# Designing a minibinder for a DUF4087 protein

The target is a DUF4087 domain-containing protein from Alphaproteobacteria, and the sequence shown may be just one domain of it. Its binding site consists mostly of loops, with a short helical stretch and a few strand residues.

Target sequence: MPGLSILFFLLASPLETRCGWLDNPSPANWWLTDRDGEWVLMLQGAHDRNGFIDAPWDTGAGDWVETNGSYGYGCGCFIGSVDPATGWATSVIRVQPLPLAQCRQDPALPPR

Starting binder, 80 residues: MKERLVPGKVEVDLVDKDGEEYTVTQKSNFLVPDDKTPEEMLEDLKDGIREVLEISEDIEDFRRRLKNLLGPNAKFEITR

All structures and binding outcomes here come from computed models of the interface, not from measurements.

The site includes the target's loops at N24–N29, L43–R49 and N68–Y71, along with W30, M42 and the region around I53. Both chains have an N68, so watch which is meant. Each design mutates the reference, the best binder so far, and is compared with it. Mutations carry forward only when a design becomes the reference.

## Helix 1 and strand 2

Problem 1. What does L45K do in the binder's first helix?

Solution. Predicted affinity falls. Binder L45 only grazes target A28 and Q44, whereas lysine lies against target P27 and A28 and hydrogen-bonds to Q44. The added contact does not help, perhaps because a charged side chain is costly to shield from water beside nonpolar proline and alanine.

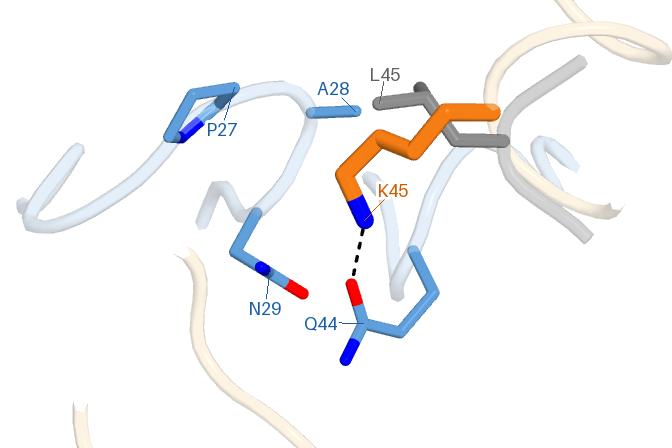
L45K near target P27, A28, N29 and Q44, with the old side chain gray, the new one orange and target residues blue. These views use one predicted model apiece and draw its polar contacts as dashes; the text counts only contacts that most of the models share.

Problem 2. How does V52P+A74L fare?

Solution. It is expected to be a weaker binder. Proline keeps the valine's contact with target I53, while leucine in the binder's loop loses alanine's faint touch on target S70 and Y71. Proline lacks a backbone NH and may strain helix 1, but the design does not separate the two mutations.

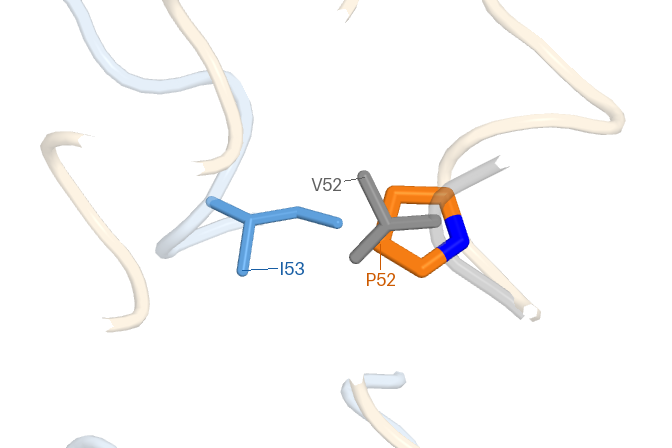
V52P beside target I53.

Problem 3. What follows from S28K+L31F in strand 2?

Solution. Predicted affinity falls sharply. In the reference, binder S28 rests against target P27, and the backbone of binder L31 hydrogen-bonds to target Q44. The larger side chains may crowd these loops, but the mutant cannot be placed reliably on the target, so its contacts are unknown.

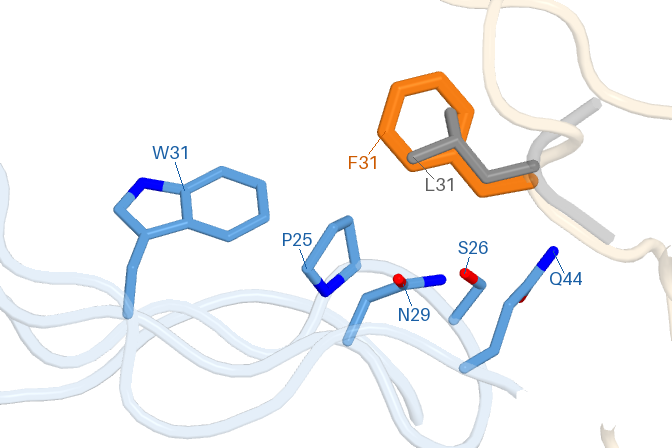
L31F with target P25, S26, N29, W31 and Q44.

Problem 4. What happens with N29E+A74L?

Solution. A much weaker binder is expected. Binder N29 hydrogen-bonds to target N68 through both backbone and side chain. Glutamate stays in contact but keeps only the backbone bond, and binder L5 loses its hold on the same residue. Binder L74 now meets target Y71. The lost bond or the new charge may matter, though A74L could share the blame.

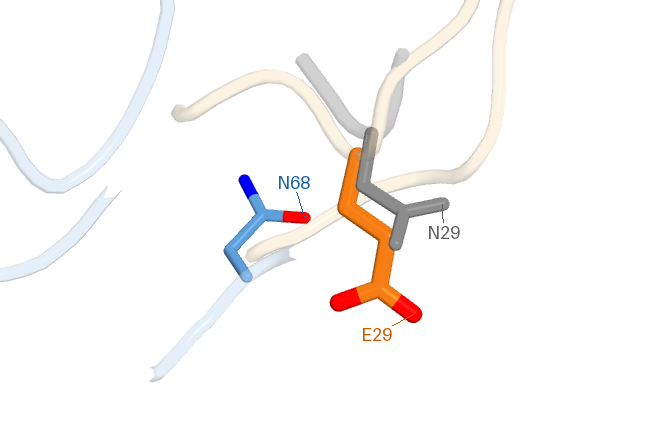
N29E beside target N68.

## Around helix 2 and the following loop

Problem 5. How does L45I+L69M compare with the reference?

Solution. Predicted affinity rises, and this design becomes the reference. Binder I45 settles against target A28 and Q44, which leucine only grazed. Binder M69 keeps leucine's contacts with target A28, M42 and I53, leaves G45, and shifts its backbone hydrogen bond from A28 to W30. Both mutations reshape a nonpolar side chain, and either may improve the fit.

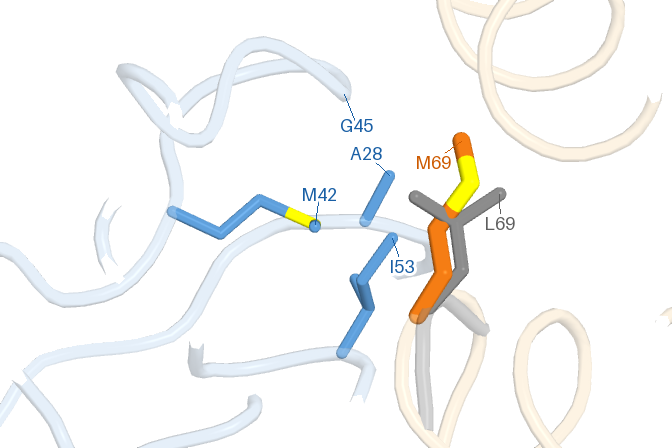
L69M among target A28, M42, G45 and I53.

Problem 6. What is the effect of N29D+M69F?

Solution. This design is expected to be a weaker binder. Aspartate loses the side-chain hydrogen bond to target N68, possibly because it cannot donate one as asparagine can. Phenylalanine keeps methionine's nonpolar partners, adds target G45 and bonds through its backbone to target A28 instead of W30, much as the original leucine did. Either the new charge or the rigid ring could be responsible.

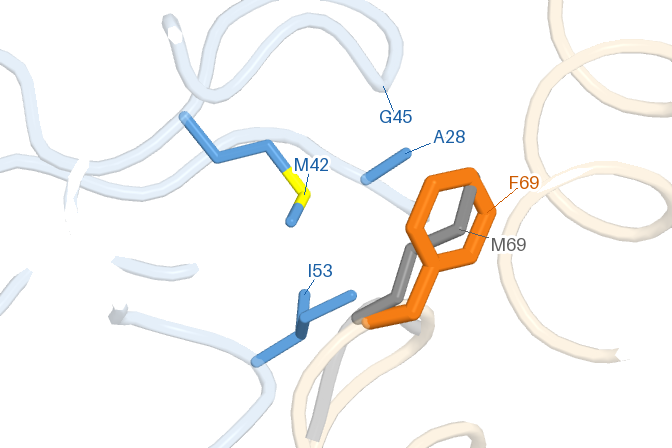
M69F among target A28, M42, G45 and I53.

Problem 7. What does L5I+L70W+N73W do?

Solution. Predicted affinity falls steeply. Binder W70 keeps its backbone bond to target Y71 and adds contact with P27 and A28. Binder W73 trades a backbone bond to target S70 for a hydrogen bond to N24, and spreads over target W30, W64, S70 and Y71. Meanwhile binder I5 scarcely reaches target N68, and binder Q26 leaves target P27. The large rings may gain surface at the expense of the surrounding fit.

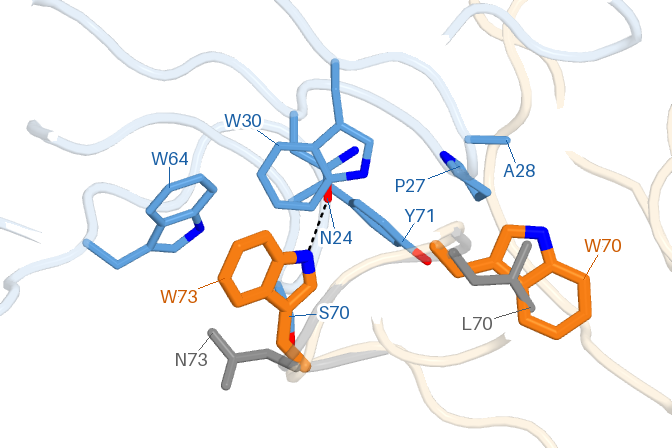
N73W and L70W with target N24, P27, A28, W30, W64, S70 and Y71.

Problem 8. How does G71A fare in the loop after helix 2?

Solution. Predicted affinity is essentially unchanged, so the reference stays. The glycine brushes target N24 and W30, while alanine leans on target Y71. A salt bridge also appears between binder E51 and target R49. There seems to be room for a methyl group, but no clear reward for it.

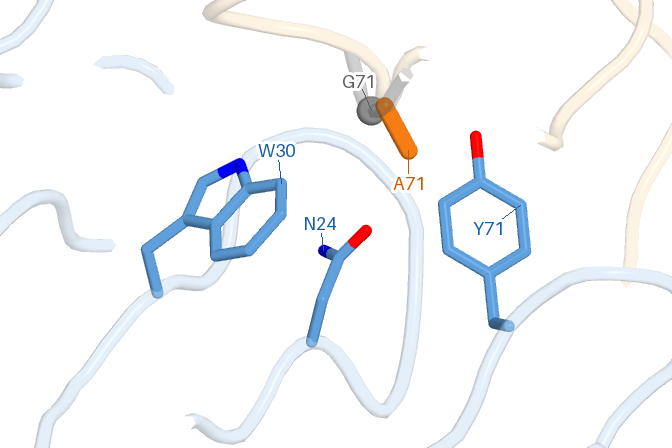
G71A near target N24, W30 and Y71.

## Helix 1 and its surroundings

Problem 9. What happens with G48P in helix 1?

Solution. A weaker binder is expected. Proline presses against target G45, which glycine hardly reaches, but binder N68 loses both its packing and its hydrogen bond with target I53. A proline within the helix may distort it enough to disturb the neighboring helix.

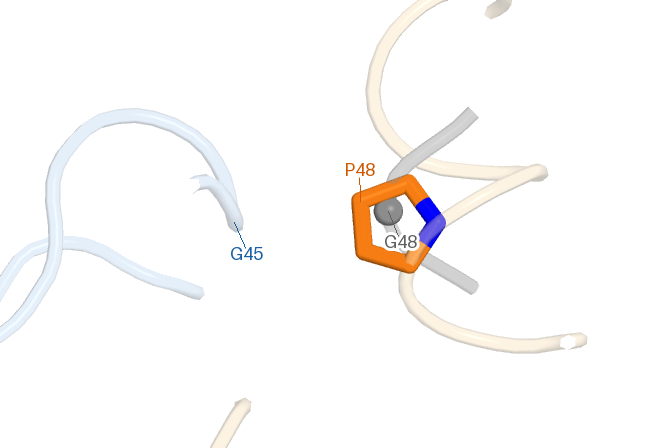
G48P beside target G45.

Problem 10. What follows from Q26F+E51S+L70T?

Solution. Predicted affinity falls a long way. Binder F26 stays against target P27 but cannot make glutamine's hydrogen bond to target Y71. The short binder S51 nearly loses glutamate's contact with target H47, while binder T70 retains the backbone bond to target Y71. The lost contacts may contribute, as may threonine's poor suitability for a helix.

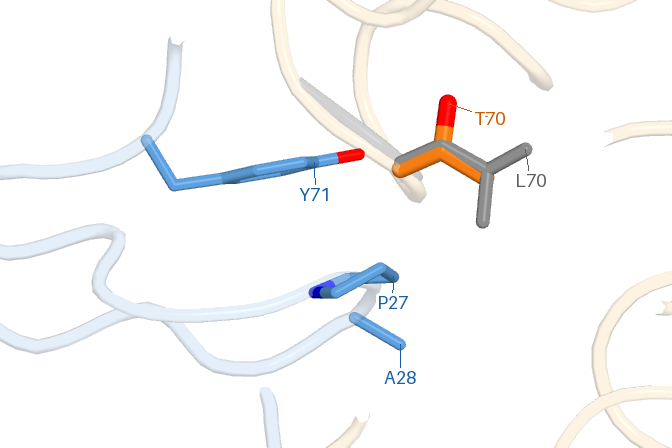
L70T near target P27, A28 and Y71.

Problem 11. What is the effect of G48Q?

Solution. The design is expected to be a stronger binder and becomes the reference. Where glycine only skimmed target G45, glutamine lies along target Q44 and G45 and hydrogen-bonds to the backbone of L43, G45 and A46. Its amide can both donate and accept hydrogen bonds, which probably suits the exposed backbone of this loop. As the only mutation, G48Q earns the credit.

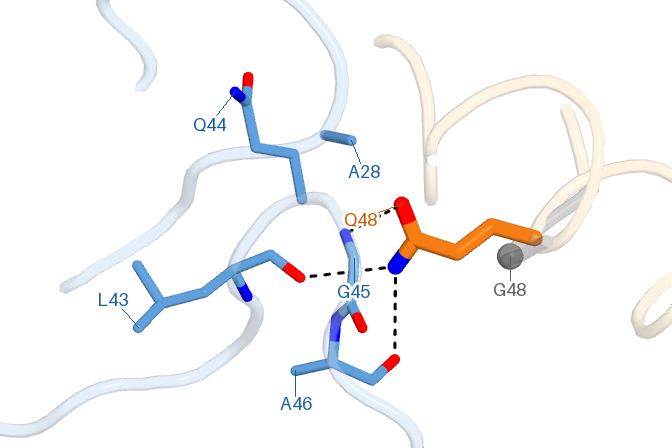
G48Q with target A28, L43, Q44, G45 and A46.

Problem 12. How does P33Y+I45S+N73I compare with the reference?

Solution. Predicted affinity falls. Binder Y33 loses proline's light touch on target Q44, and binder S45 only brushes Q44, where isoleucine also brushed target P27. Binder I73 gives up the backbone bond to target S70. Helix 2 also loses hydrogen bonds to the backbone of target F52, D54 and A55. These scattered losses may add up, but none can be assigned the outcome alone.

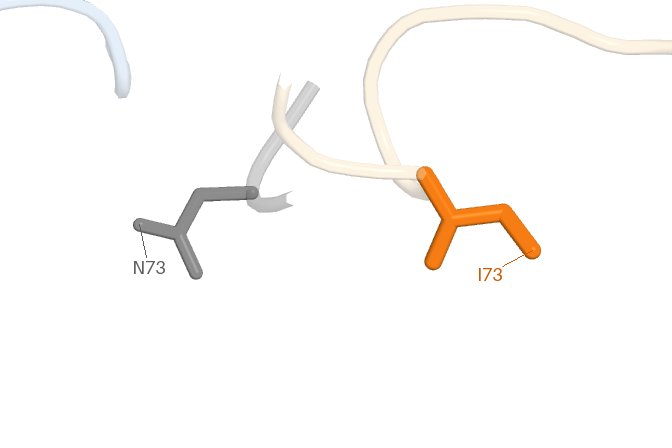
N73I, with the old binder laid onto the new pose and no target residue close enough to draw.

Problem 13. What does I55E do?

Solution. Predicted affinity holds about level, and the reference is kept. Binder I55 makes only glancing contact with target I53, and glutamate sits near the like-charged target D48. There is little packing to lose, and water may soften the repulsion.

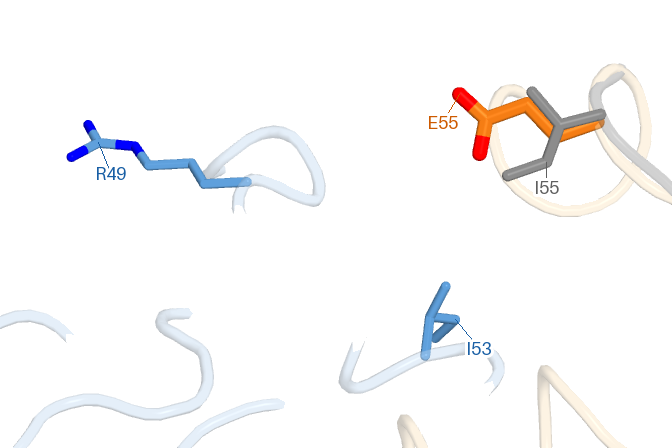
I55E near target R49 and I53.

## Both helices and strand 2

Problem 14. How does N29E+R64L+N68L fare?

Solution. It is expected to be a far weaker binder. No reliable bound arrangement emerges, so only the old contacts offer clues. Binder N29 hydrogen-bonds to target N68, and binder R64 forms a salt bridge with target D54. The side chain of binder N68 bonds to target W57 and the backbone of F52, I53 and A55. Leucines can supply neither the salt bridge nor these bonds, a plausible cause that this design does not isolate.

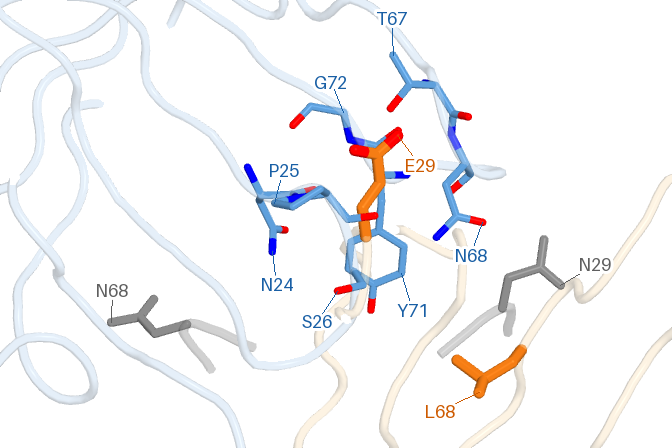
N68L and N29E, with the variant laid onto the earlier design's pose, shown with target N24, P25, S26, T67, N68, Y71 and G72.

Problem 15. What happens with I45F+D61Q+P72K?

Solution. Predicted affinity rises, making this the reference. Binder F45 covers target P27, A28 and Q44, where isoleucine had only marginal contact. D61Q removes a negative charge near target D54. Binder K72 keeps proline's contact with target W57 but not W30, and binder R64 loses its salt bridge. Fuller nonpolar packing and reduced repulsion are both reasonable explanations, and their shares are unknown.

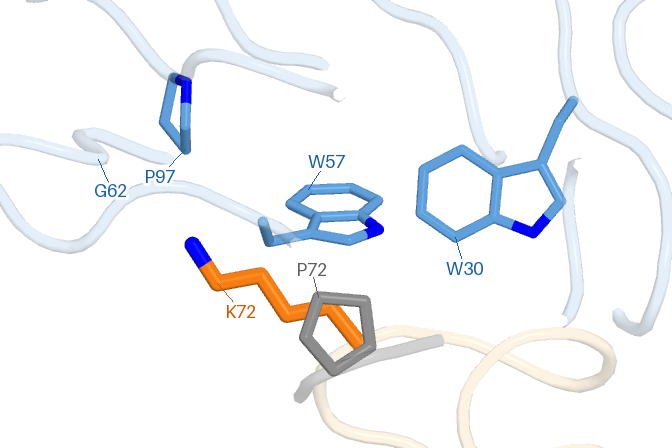
P72K with target W30, W57, G62 and P97.

Problem 16. What follows from Q26L+N29I+I55E?

Solution. The design is expected to bind about as well as the reference, which stays. Binder L26 still meets target P27 but loses the bond to Y71. Binder I29 keeps its backbone bond to target N68 and replaces the side-chain bond with packing, while binder E55 loses isoleucine's contact with target R49. The side-chain hydrogen bonds at binder positions 26 and 29 thus appear dispensable here.

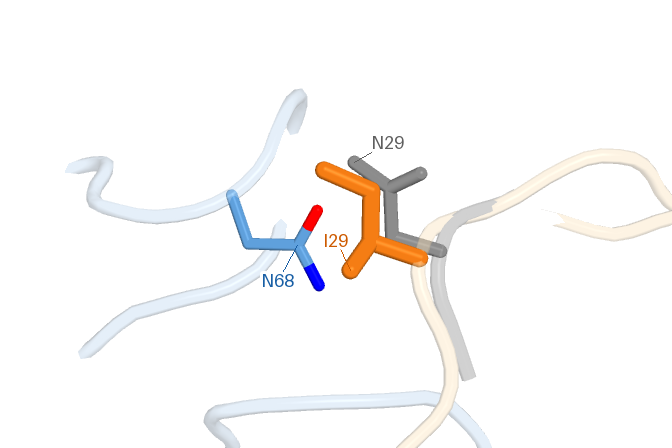
N29I beside target N68.

Problem 17. What is the effect of N29I+M41T+R64E?

Solution. Predicted affinity falls. Binder I29 again swaps a hydrogen bond for packing against target N68, and binder T41 almost loses methionine's contact with target Q44. Neither arginine nor glutamate at binder position 64 holds a steady contact. Since N29I is tolerated in the previous design, suspicion rests on the shorter T41 or the charge reversal.

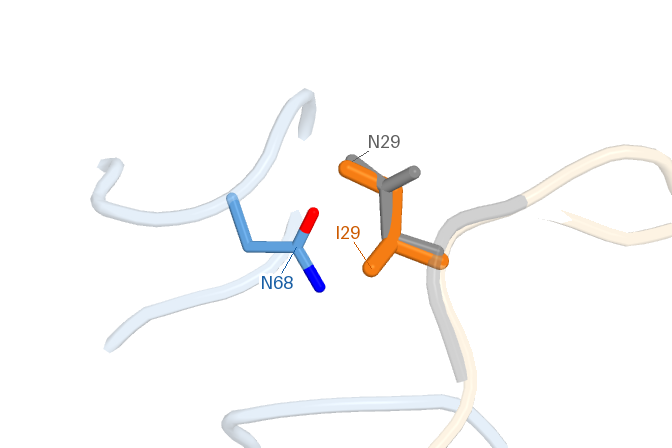
N29I next to target N68.

Problem 18. How does N29M+F45R+Q48R compare with the reference?

Solution. A much weaker binder is expected. Binder R48 touches target H47 but abandons glutamine's bonds to the target's loop backbone. Binder R45 contacts target P27 and bonds to its backbone, yet loses A28 and Q44. Binder M29 exchanges its side-chain bond to target N68 for packing. The arginines are the likelier cause, in line with the results for L45K and G48Q.

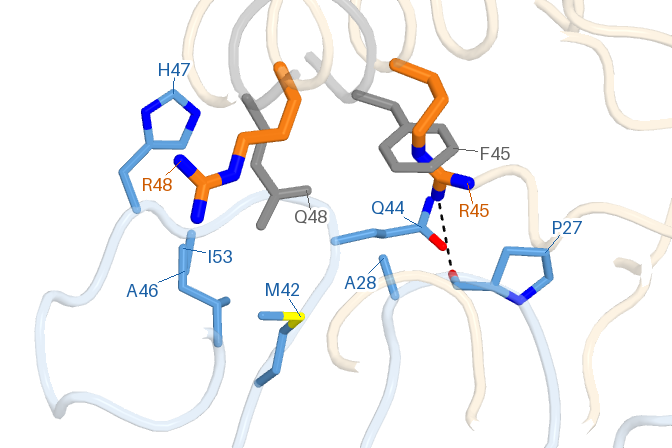
Q48R and F45R with target P27, A28, M42, Q44, A46, H47 and I53.

## The whole interface

The best design overall is design 15, which carries L45F+G48Q+D61Q+L69M+P72K relative to the start. It is expected to be a far stronger binder than the starting design, and its interface is predicted with confidence.

Final binder: MKERLVPGKVEVDLVDKDGEEYTVTQKSNFLVPDDKTPEEMLEDFKDQIREVLEISEDIEQFRRRLKNMLGKNAKFEITR

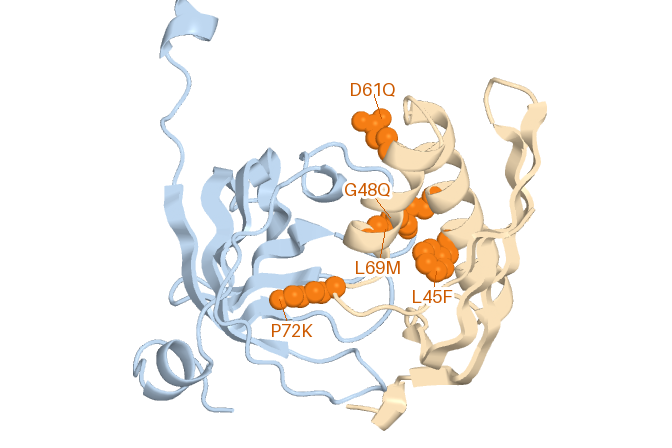
The final complex, with the target pale blue, the binder pale orange and side chains that differ from the start as orange spheres.

On the binder's first helix, the predictions favor glutamine at position 48 to bond with the backbone of target L43, G45 and A46, the only gain traced to a single mutation. They also favor a sizeable nonpolar side chain at binder position 45, such as phenylalanine, over target P27, A28 and Q44.

On the second helix, they favor flexible methionine at binder position 69 against target A28 and M42, asparagine at 68 against target I53, and a neutral side chain at 61, although this evidence comes from combined mutations. Binder R65 pairs with target D54 in both the starting and final designs. Strand 2 cradles target P27 and bonds through its backbone to target N68 and Q44, with asparagine or isoleucine acceptable at binder position 29.

The predictions disfavor proline within helix 1 and positive charge at binder position 45. With less certainty, they also disfavor acidic residues at binder position 29, arginine at 48, and bulkier side chains at 28, 31, 70 and 73. Overall, they favor amides facing the target's exposed backbone and well-fitted nonpolar groups on its hydrophobic patches over simply adding contact.